# A minibinder interface on a Nitrosocosmicus universal stress protein

An isoleucine on a target loop lay at the heart of this site, where the binder's second and third helices both reached it. The target was a universal stress protein family protein from Nitrosocosmicus, possibly a single domain of it, and the binder was a 90-residue miniprotein. All structures and binding effects described here came from computation, and none was measured.

Target sequence: MDLRVILVPYDSSYFSENALEYAVYLAKVIFLGDPKKRIIKVIMLHVIQEIPLTKTLLGKMKINRKNKNLSLNEHADSIYQETKTLMQKDMDEKKKTYKSIDGIKIESRILYGDPANQIIDYSNSYRVDLIVMGSNGLQGLAKFKGLGSVSRKVSEAVSRPMTIIR

Starting binder sequence: MSKSEKEKKEYQEEKLKQTEELQELIQKRSNGGPARQMMAMARIGLFIAQNFELDEEEKEELIEDYSDLFEDFAEQYGEEITEKLKKLFE

The predicted pose of the binder on its target:
């Protein structure tokens, strides 16, 4: 199989930064070994988790919206948009640190939803050749070894090759 | 100040203290991007607690949603955050 697209789930944690560094290194090695010198795409994917609003709370919000002002959805959307802006800024800064590497194109994407599901769906939709992912989203608490929930769910369900980085 | 107003003030002061404790817990347990996401979730939970009166079923559903969302922060860590949120909704 021709490896052209590497997906890196990214949240600026220690683990996701290690995964990105590995993916860039791997892409560099593949590019240098390719007699055709084809560009390798590395996609940084961040998923903003949303709180599922229950139908009961949504019902109250619909009634309040009839007459006025900032609703729960609008307030939550404002917070999510702030989070997106800050995360996009972080990813843009990180991309600059790899700007000088020939043969590699680093892109970033921000999605909303369940991280595991979004990573799986994105990998299938964009024909991702390899997922490079950190073992934990929260700096693996030293007391509890093993895979974090997101990396475990992705590894159990994804049909694409995957590498987990500690 | 009437008795009812005193009880409301004490309730609001306790909720403020619980809010500050939750924010401190999140800051202690997070670094970088994960802290930002957890703070966003906590801010939404606080907004709900301050602006809506939930019955017991609604509180249980919301806490279950938060517990599911925090699953990615190691099970123990998510439990601590969820317990603090439960206190905010009481």
């Amino acid at each position: 199989m021709d490896l052209r697209v590497i997906l890196v789930p990214y949240d600026s944690s220690y683990f996701s930064e290690n995964a990105l560094e590995y993916a860039v290194y791997l892409a560099k090695v593949i590019f240098l070994g390719d007699p055709k010198k084809r560009i390798i795409k590395v996609i940084m994917l961040h998923v903003i988790q949303e709180i599922p609003l229950t139908k009961t709370l949504l019902g109250k919000m619909k009634i309040n919206r009839k007459n006025k002002n900032l609703s729960l959805n609008e307030h939550a959307d404002s917070i999510y948009q702030e989070t997106k802006t800050l995360m996009q800024k972080d990813m843009d800064e990180k991309k600059k640190t790899y700007k000088s590497i020939d043969g590699i194109k680093i892109e970033s994407r921000i999605l909303y939803g369940d991280p595991a599901n979004q990573i799986i769906d994105y990998s299938n939709s964009y024909r991702v050749d390899l997922i490079v992912m950190g073992s934990n989203g929260l700096q693996g608490l030293a007391k509890f070894k093993g895979l974090g929930s997101v990396s475990r769910k992705v590894s159990e369900a994804v049909s694409r090759p995957m590498t987990i980085i500690r | 100040m009437s008795k009812s107003e005193k009880e409301k003030k004490e309730y609001q002061e306790e909720k403020l203290k619980q809010t500050e404790e939750l924010q401190e817990l999140i800051q202690k347990r997070s670094n970088g991007g994960p802290a930002r996401q957890m703070m966003a979730m906590a801010r939404i939970g606080l907004f709900i607690a301050q602006n809506f009166e939930l019955d017991e079923e609604e509180k249980e559903e919301l806490i279950e949603d938060y517990s599911d969302l925090f699953e990615d922060f190691a099970e123990q860590y998510g439990e601590e955050i969820t317990e603090k949120l439960k206190k905010l909704f009481e």

Every mutation was in the binder. Each design was built from, and compared with, the best so far, called the working design.

## Helix 2 and the adjoining helix 3 surface

The first design combined M41Q, R43Y, F47N and F73V. Binder M41 had rested on target Q49 and I51, while R43 lay along target I79 and formed a salt bridge with E82. F47 had covered target L72 and H75, and F73 met target L138. The set was predicted to diminish binding greatly. No reliable bound structure emerged, plausibly because hydrophobic surface and a charge pair were removed together.

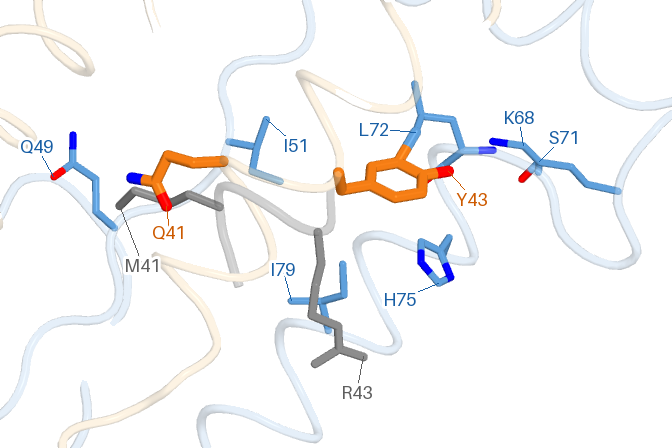
M41Q and R43Y near target Q49, I51 and I79, with old side chains gray, new ones orange and target residues blue. Dashes in these pictures mark polar contacts in a single prediction; the text goes by what most predictions agree on, which may be fewer bonds.

The next design carried R36F, M41Q, F47S and D65M. Binder R36 had leaned on target L86 and paired with D90, D65 had touched target P52, and M41 and F47 had their starting contacts. Predicted binding was essentially unchanged, and the starting design stayed. In a shifted pose, F36 met target L86 and M87, Q41 kept target I51, S47 hydrogen-bonded to target H75, and M65 reached target L53. These contacts may have offset losses, including binder D72's hydrogen bond to target S149.

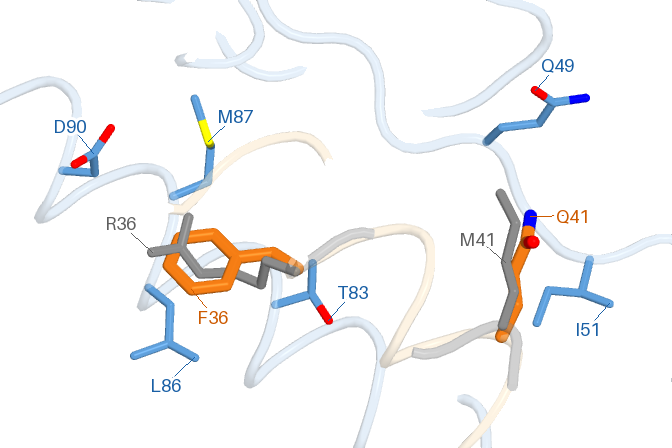
R36F and M41Q beside target Q49, I51, L86, M87 and D90.

R29M, Y66R, E71W and D72Y followed. Binder Y66 had lain against target I51 and D72 had bonded to target S149, whereas R29 and E71 had no stable partners. A large drop in binding was predicted. The binder could not be placed reliably; putting a charge beside the hydrophobic target I51 was one possible cause.

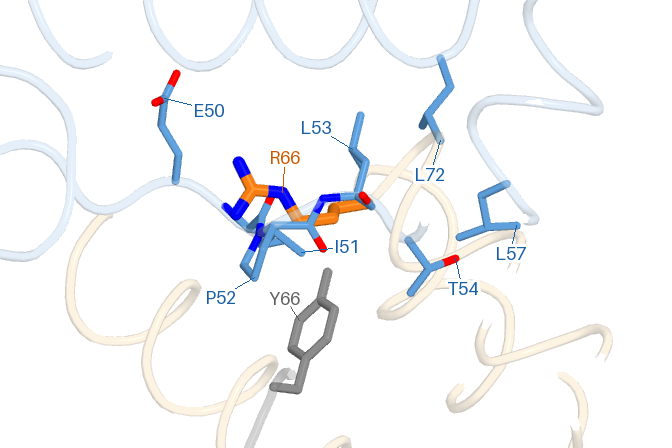
Y66R, overlaid on the earlier pose, near target I51, P52 and T54.

Another design joined R36D, I44E, F52N and Y66L. Binder I44 had nestled among target I51, A76 and Y80, and F52 against target M61 and L72. R36 had paired with target D90, and Y66 had touched target I51. These mutations were predicted to diminish binding severely, and no dependable complex was obtained. An acid facing target D90 could be repelled, and another in the hydrophobic patch would be costly to bury.

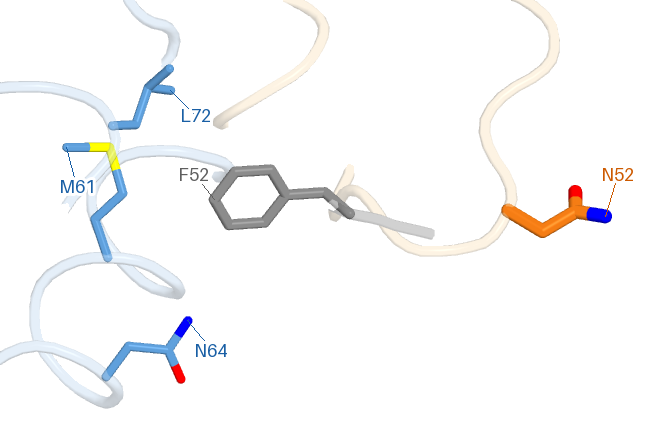
F52N, overlaid on the earlier pose, beside target M61, N64 and L72.

R43H, F47S, E71L and D72I came next. Binder R43 had engaged target I79 and E82, F47 target L72 and H75, and D72 target S149; E71 had no regular contact. Binding was again predicted to diminish greatly, with the bound arrangement unresolved. Histidine, shorter than arginine and mostly neutral, probably could not sustain the salt bridge, although its share of the loss was unknown.

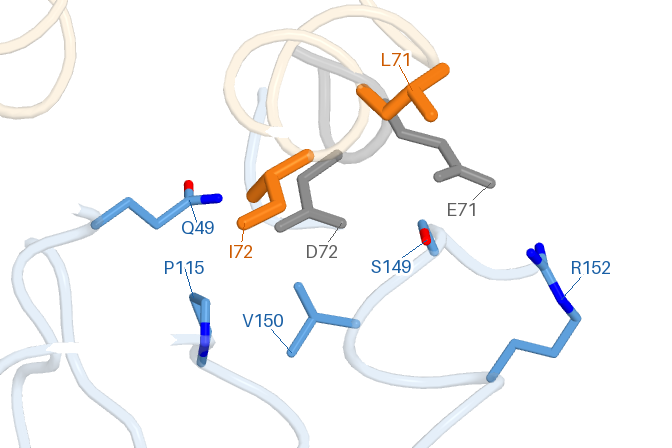
D72I and E71L, overlaid on the earlier pose, near target Q49, S149 and R152.

## The target strand and neighboring loops

Q37K was paired with Y77R. Binder Q37 had hydrogen-bonded to target H46 and the backbone of V47 and Q49, and Y77 had rested on target L141. The pair was predicted to diminish binding sharply and yielded no trustworthy pose. Lysine, unlike glutamine, cannot accept a hydrogen bond through its side chain, and its length and charge may have fitted poorly against the strand.

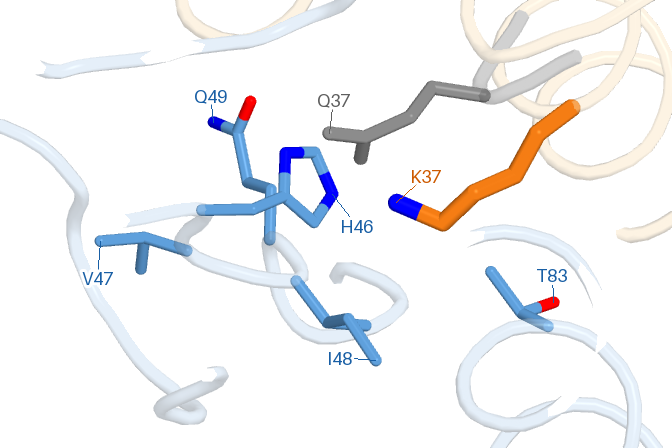
Q37K beside target H46, V47 and Q49.

G33S, Q37K, F52E and L54M were then tried together. Binder G33 had grazed target D11 and S12, and L54 had brushed target L57 and K60. Q37 had bonded to the strand, and F52 had covered target M61 and L72. The prediction was for greatly diminished binding, without a credible pose. Lysine at 37 was again suspect, but so was a glutamate facing hydrophobic residues.

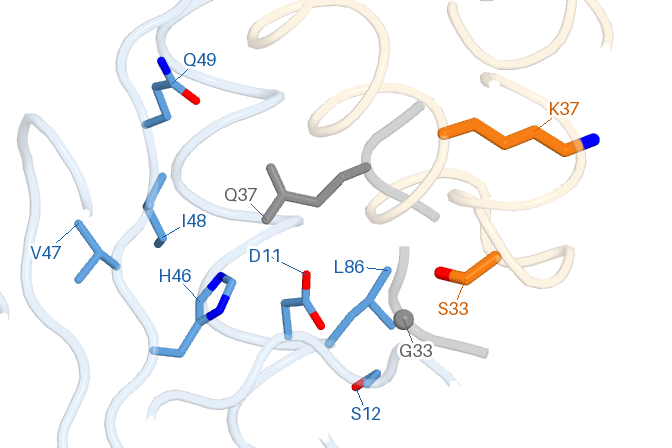
Q37K and G33S near target D11, S12, H46 and Q49.

S30P and G32S altered the binder loop before helix 2, where neither original residue had a lasting target contact. They were predicted to boost binding and entered the working design. P30 stayed clear of the target, and S32 lightly touched target D11, S12 and S13. The pose shifted, bringing binder L62 and D65 onto target T54 and letting binder Y66 hydrogen-bond to the target P52 backbone. Binder D72 lost target S149, and Y77 lost target L141. Adding proline and removing glycine both restrict a backbone, so a stiffer loop may have favored this seating.

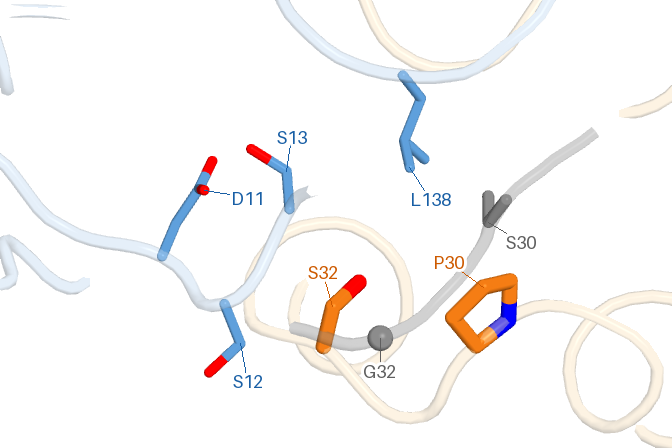
G32S and S30P near target D11, S12 and S13.

## The target patch around L86 and D90

The following design introduced P34R, A35I, R36W and E58D. Binder P34 had sat against target D11, A35 had no steady partner, and R36 had engaged target L86 and D90. E58 had touched target T56 and paired with K60. The combination was predicted to diminish binding. Yet R34 formed a salt bridge with target D11, W36 met target L86 and M87 and hydrogen-bonded to D90, and D58 still paired with target K60. Losing the D90 salt bridge, along with binder E53 and L54 contacts to target K60, may have outweighed these gains.

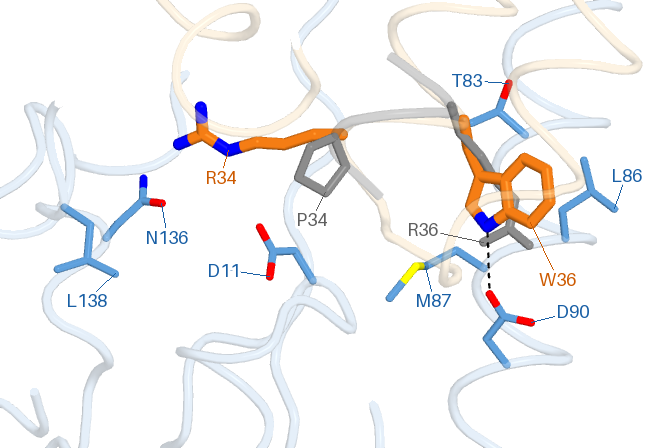
R36W and P34R near target D11, L86, M87 and D90.

R36F and F47S were next applied as a pair. Binder R36 had retained target L86 and D90, while F47 now spanned target L70, S71, L72 and H75. Predicted binding diminished greatly, and no reliable placement was found. Both mutations had been tolerated earlier alongside M41Q and D65M, so their cost apparently depended on those companions or on the pose.

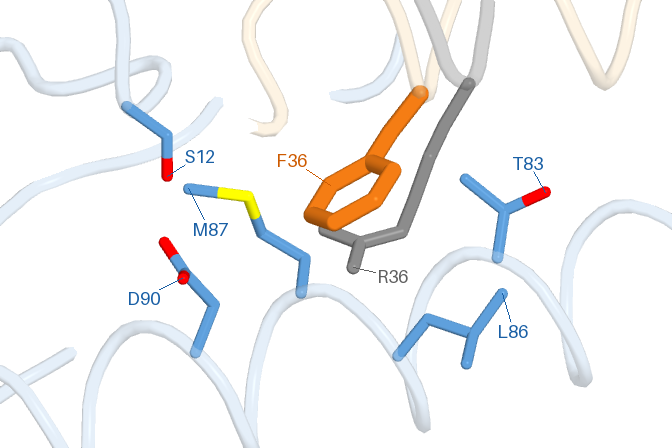
R36F beside target L86, M87 and D90.

R36Q was combined with Y77L, replacing the binder arginine at target L86 and D90 and a tyrosine then resting on target L138. The pair was predicted to diminish binding markedly. Q36 kept target L86 but lost the salt bridge, and L77 had no stable contact. The pose shifted, and binder E53 and L54 left target K60. Lost charge pairing was a likely contributor, though not isolated.

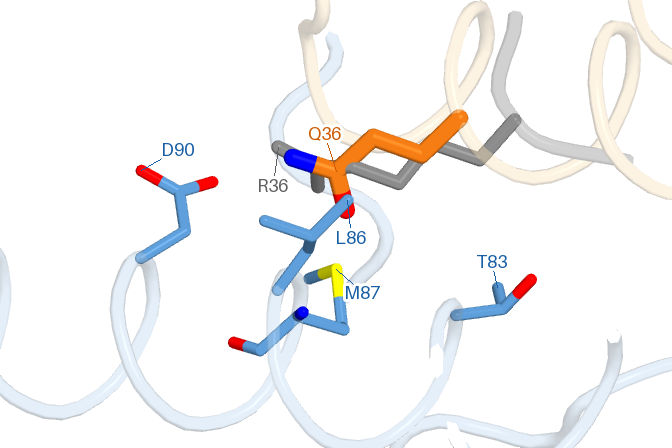
R36Q beside target T83, L86 and D90.

## The binder loop at target K60

Q12K and F52Y were introduced together. Binder Q12, in helix 1, had no regular target contact, while F52 lay against target K60, M61 and L72. The mutations were predicted to boost binding and were carried forward. Y52 preserved those contacts and added target N64, although binder I44 lost target A76. K12 gained no partner. Tyrosine probably suited this boundary by keeping the ring on hydrophobic residues while offering a polar tip, but K12 could also have contributed.

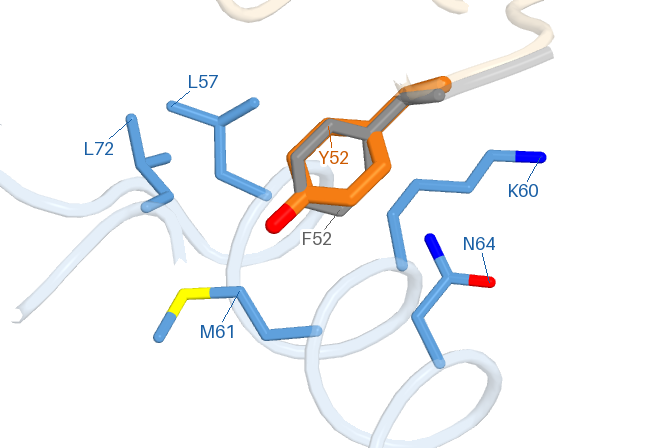
F52Y among target K60, M61, N64 and L72.

## The surface around target I51

A40M, R43Y, I44M and D65S formed the next design. Binder A40 had skimmed target I51 and I79, and R43 had engaged target I79 and E82. I44 had touched target I51, and D65 target T54. Binding was predicted to diminish steeply. M40 reached target I51, I79 and Y80, M44 met target I51, L72 and A76, and S65 kept target T54. Y43, however, only grazed target H75 and I79. The added hydrophobic contact apparently could not offset the lost salt bridge, or it crowded the interface.

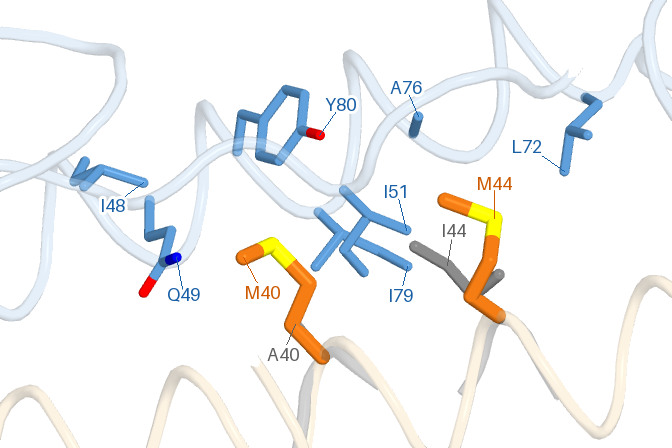
I44M and A40M among target I51, L72, A76, I79 and Y80.

E20K, Q37A, Y77L and L88I were tested as a group. Of the original binder residues, only Q37 had a steady contact, a hydrogen bond to the target Q49 backbone. The group was predicted to boost binding and joined the working design. A37 merely brushed target Q49, and the others still lacked partners. Binder I44 regained target A76 and Y80, while L69 moved from target I51 to Q49. A smaller residue at 37 may have let helix 2 settle more snugly, though no mutation could be credited alone.

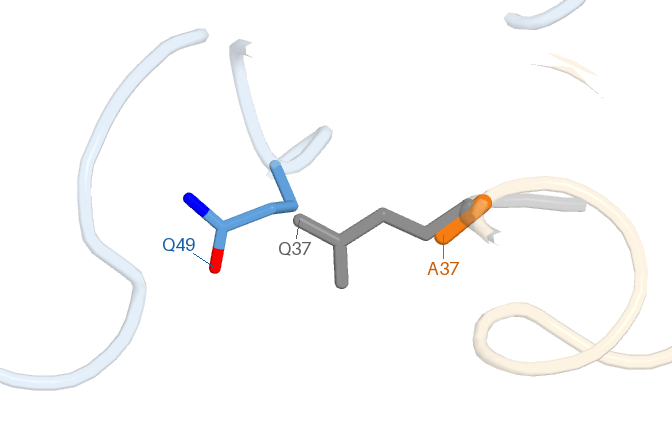
Q37A beside target Q49.

K6E, A40S, Y66L and Q76K were also combined. Binder K6 had no stable contact, A40 had grazed target I79, and Q76 had skimmed target Q139 and G140. Y66 had covered target I51, P52 and T54 and bonded to the P52 backbone. The set was predicted to diminish binding greatly. S40 hydrogen-bonded to target T83, but L66 retained only target I51. The pose shifted, and binder Y52 lost target K60 and N64. Leucine, lacking tyrosine's ring and hydroxyl, probably anchored the target loop less well.

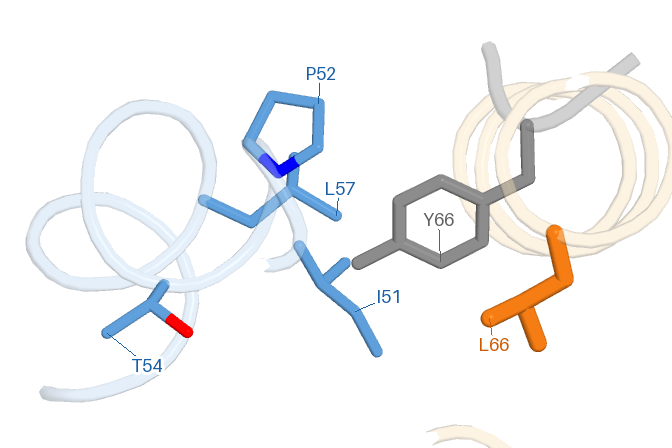
Y66L beside target I51, P52 and T54.

## The final interface

The best design carried Q12K, E20K, S30P, G32S, Q37A, F52Y, Y77L and L88I. It had a confidently modelled interface and was predicted to bind far better than the start.

Final binder sequence: MSKSEKEKKEYKEEKLKQTKELQELIQKRPNSGPARAMMAMARIGLFIAQNYELDEEEKEELIEDYSDLFEDFAEQLGEEITEKLKKIFE

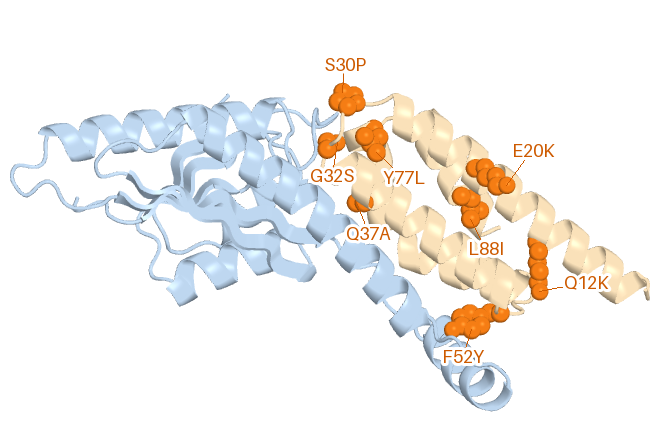
The final complex, with the target pale blue, the binder pale orange and side chains differing from the start as orange spheres.

Most mutations were made in groups, so preferences at single positions remained inferences. The predictions favored a hydrophobic center, with binder M41, I44 and Y66 around target I51 and an aromatic F47 over target L72 and H75. They favored tyrosine at binder 66, to bond to the target P52 backbone, and at 52, to span target K60, M61, N64 and L72. Complementary charges bordered this center: binder R36 with target D90, R43 with target E82, and E58 with target K60. A less flexible loop at binder 30–32 and a small residue at 37 also accompanied predicted gains.

The predictions disfavored designs with charged residues at binder 44, 52 or 66, lysine at 37, or leucine at 66. No design that replaced R36 or R43 was predicted to boost binding, even when it added hydrophobic contact.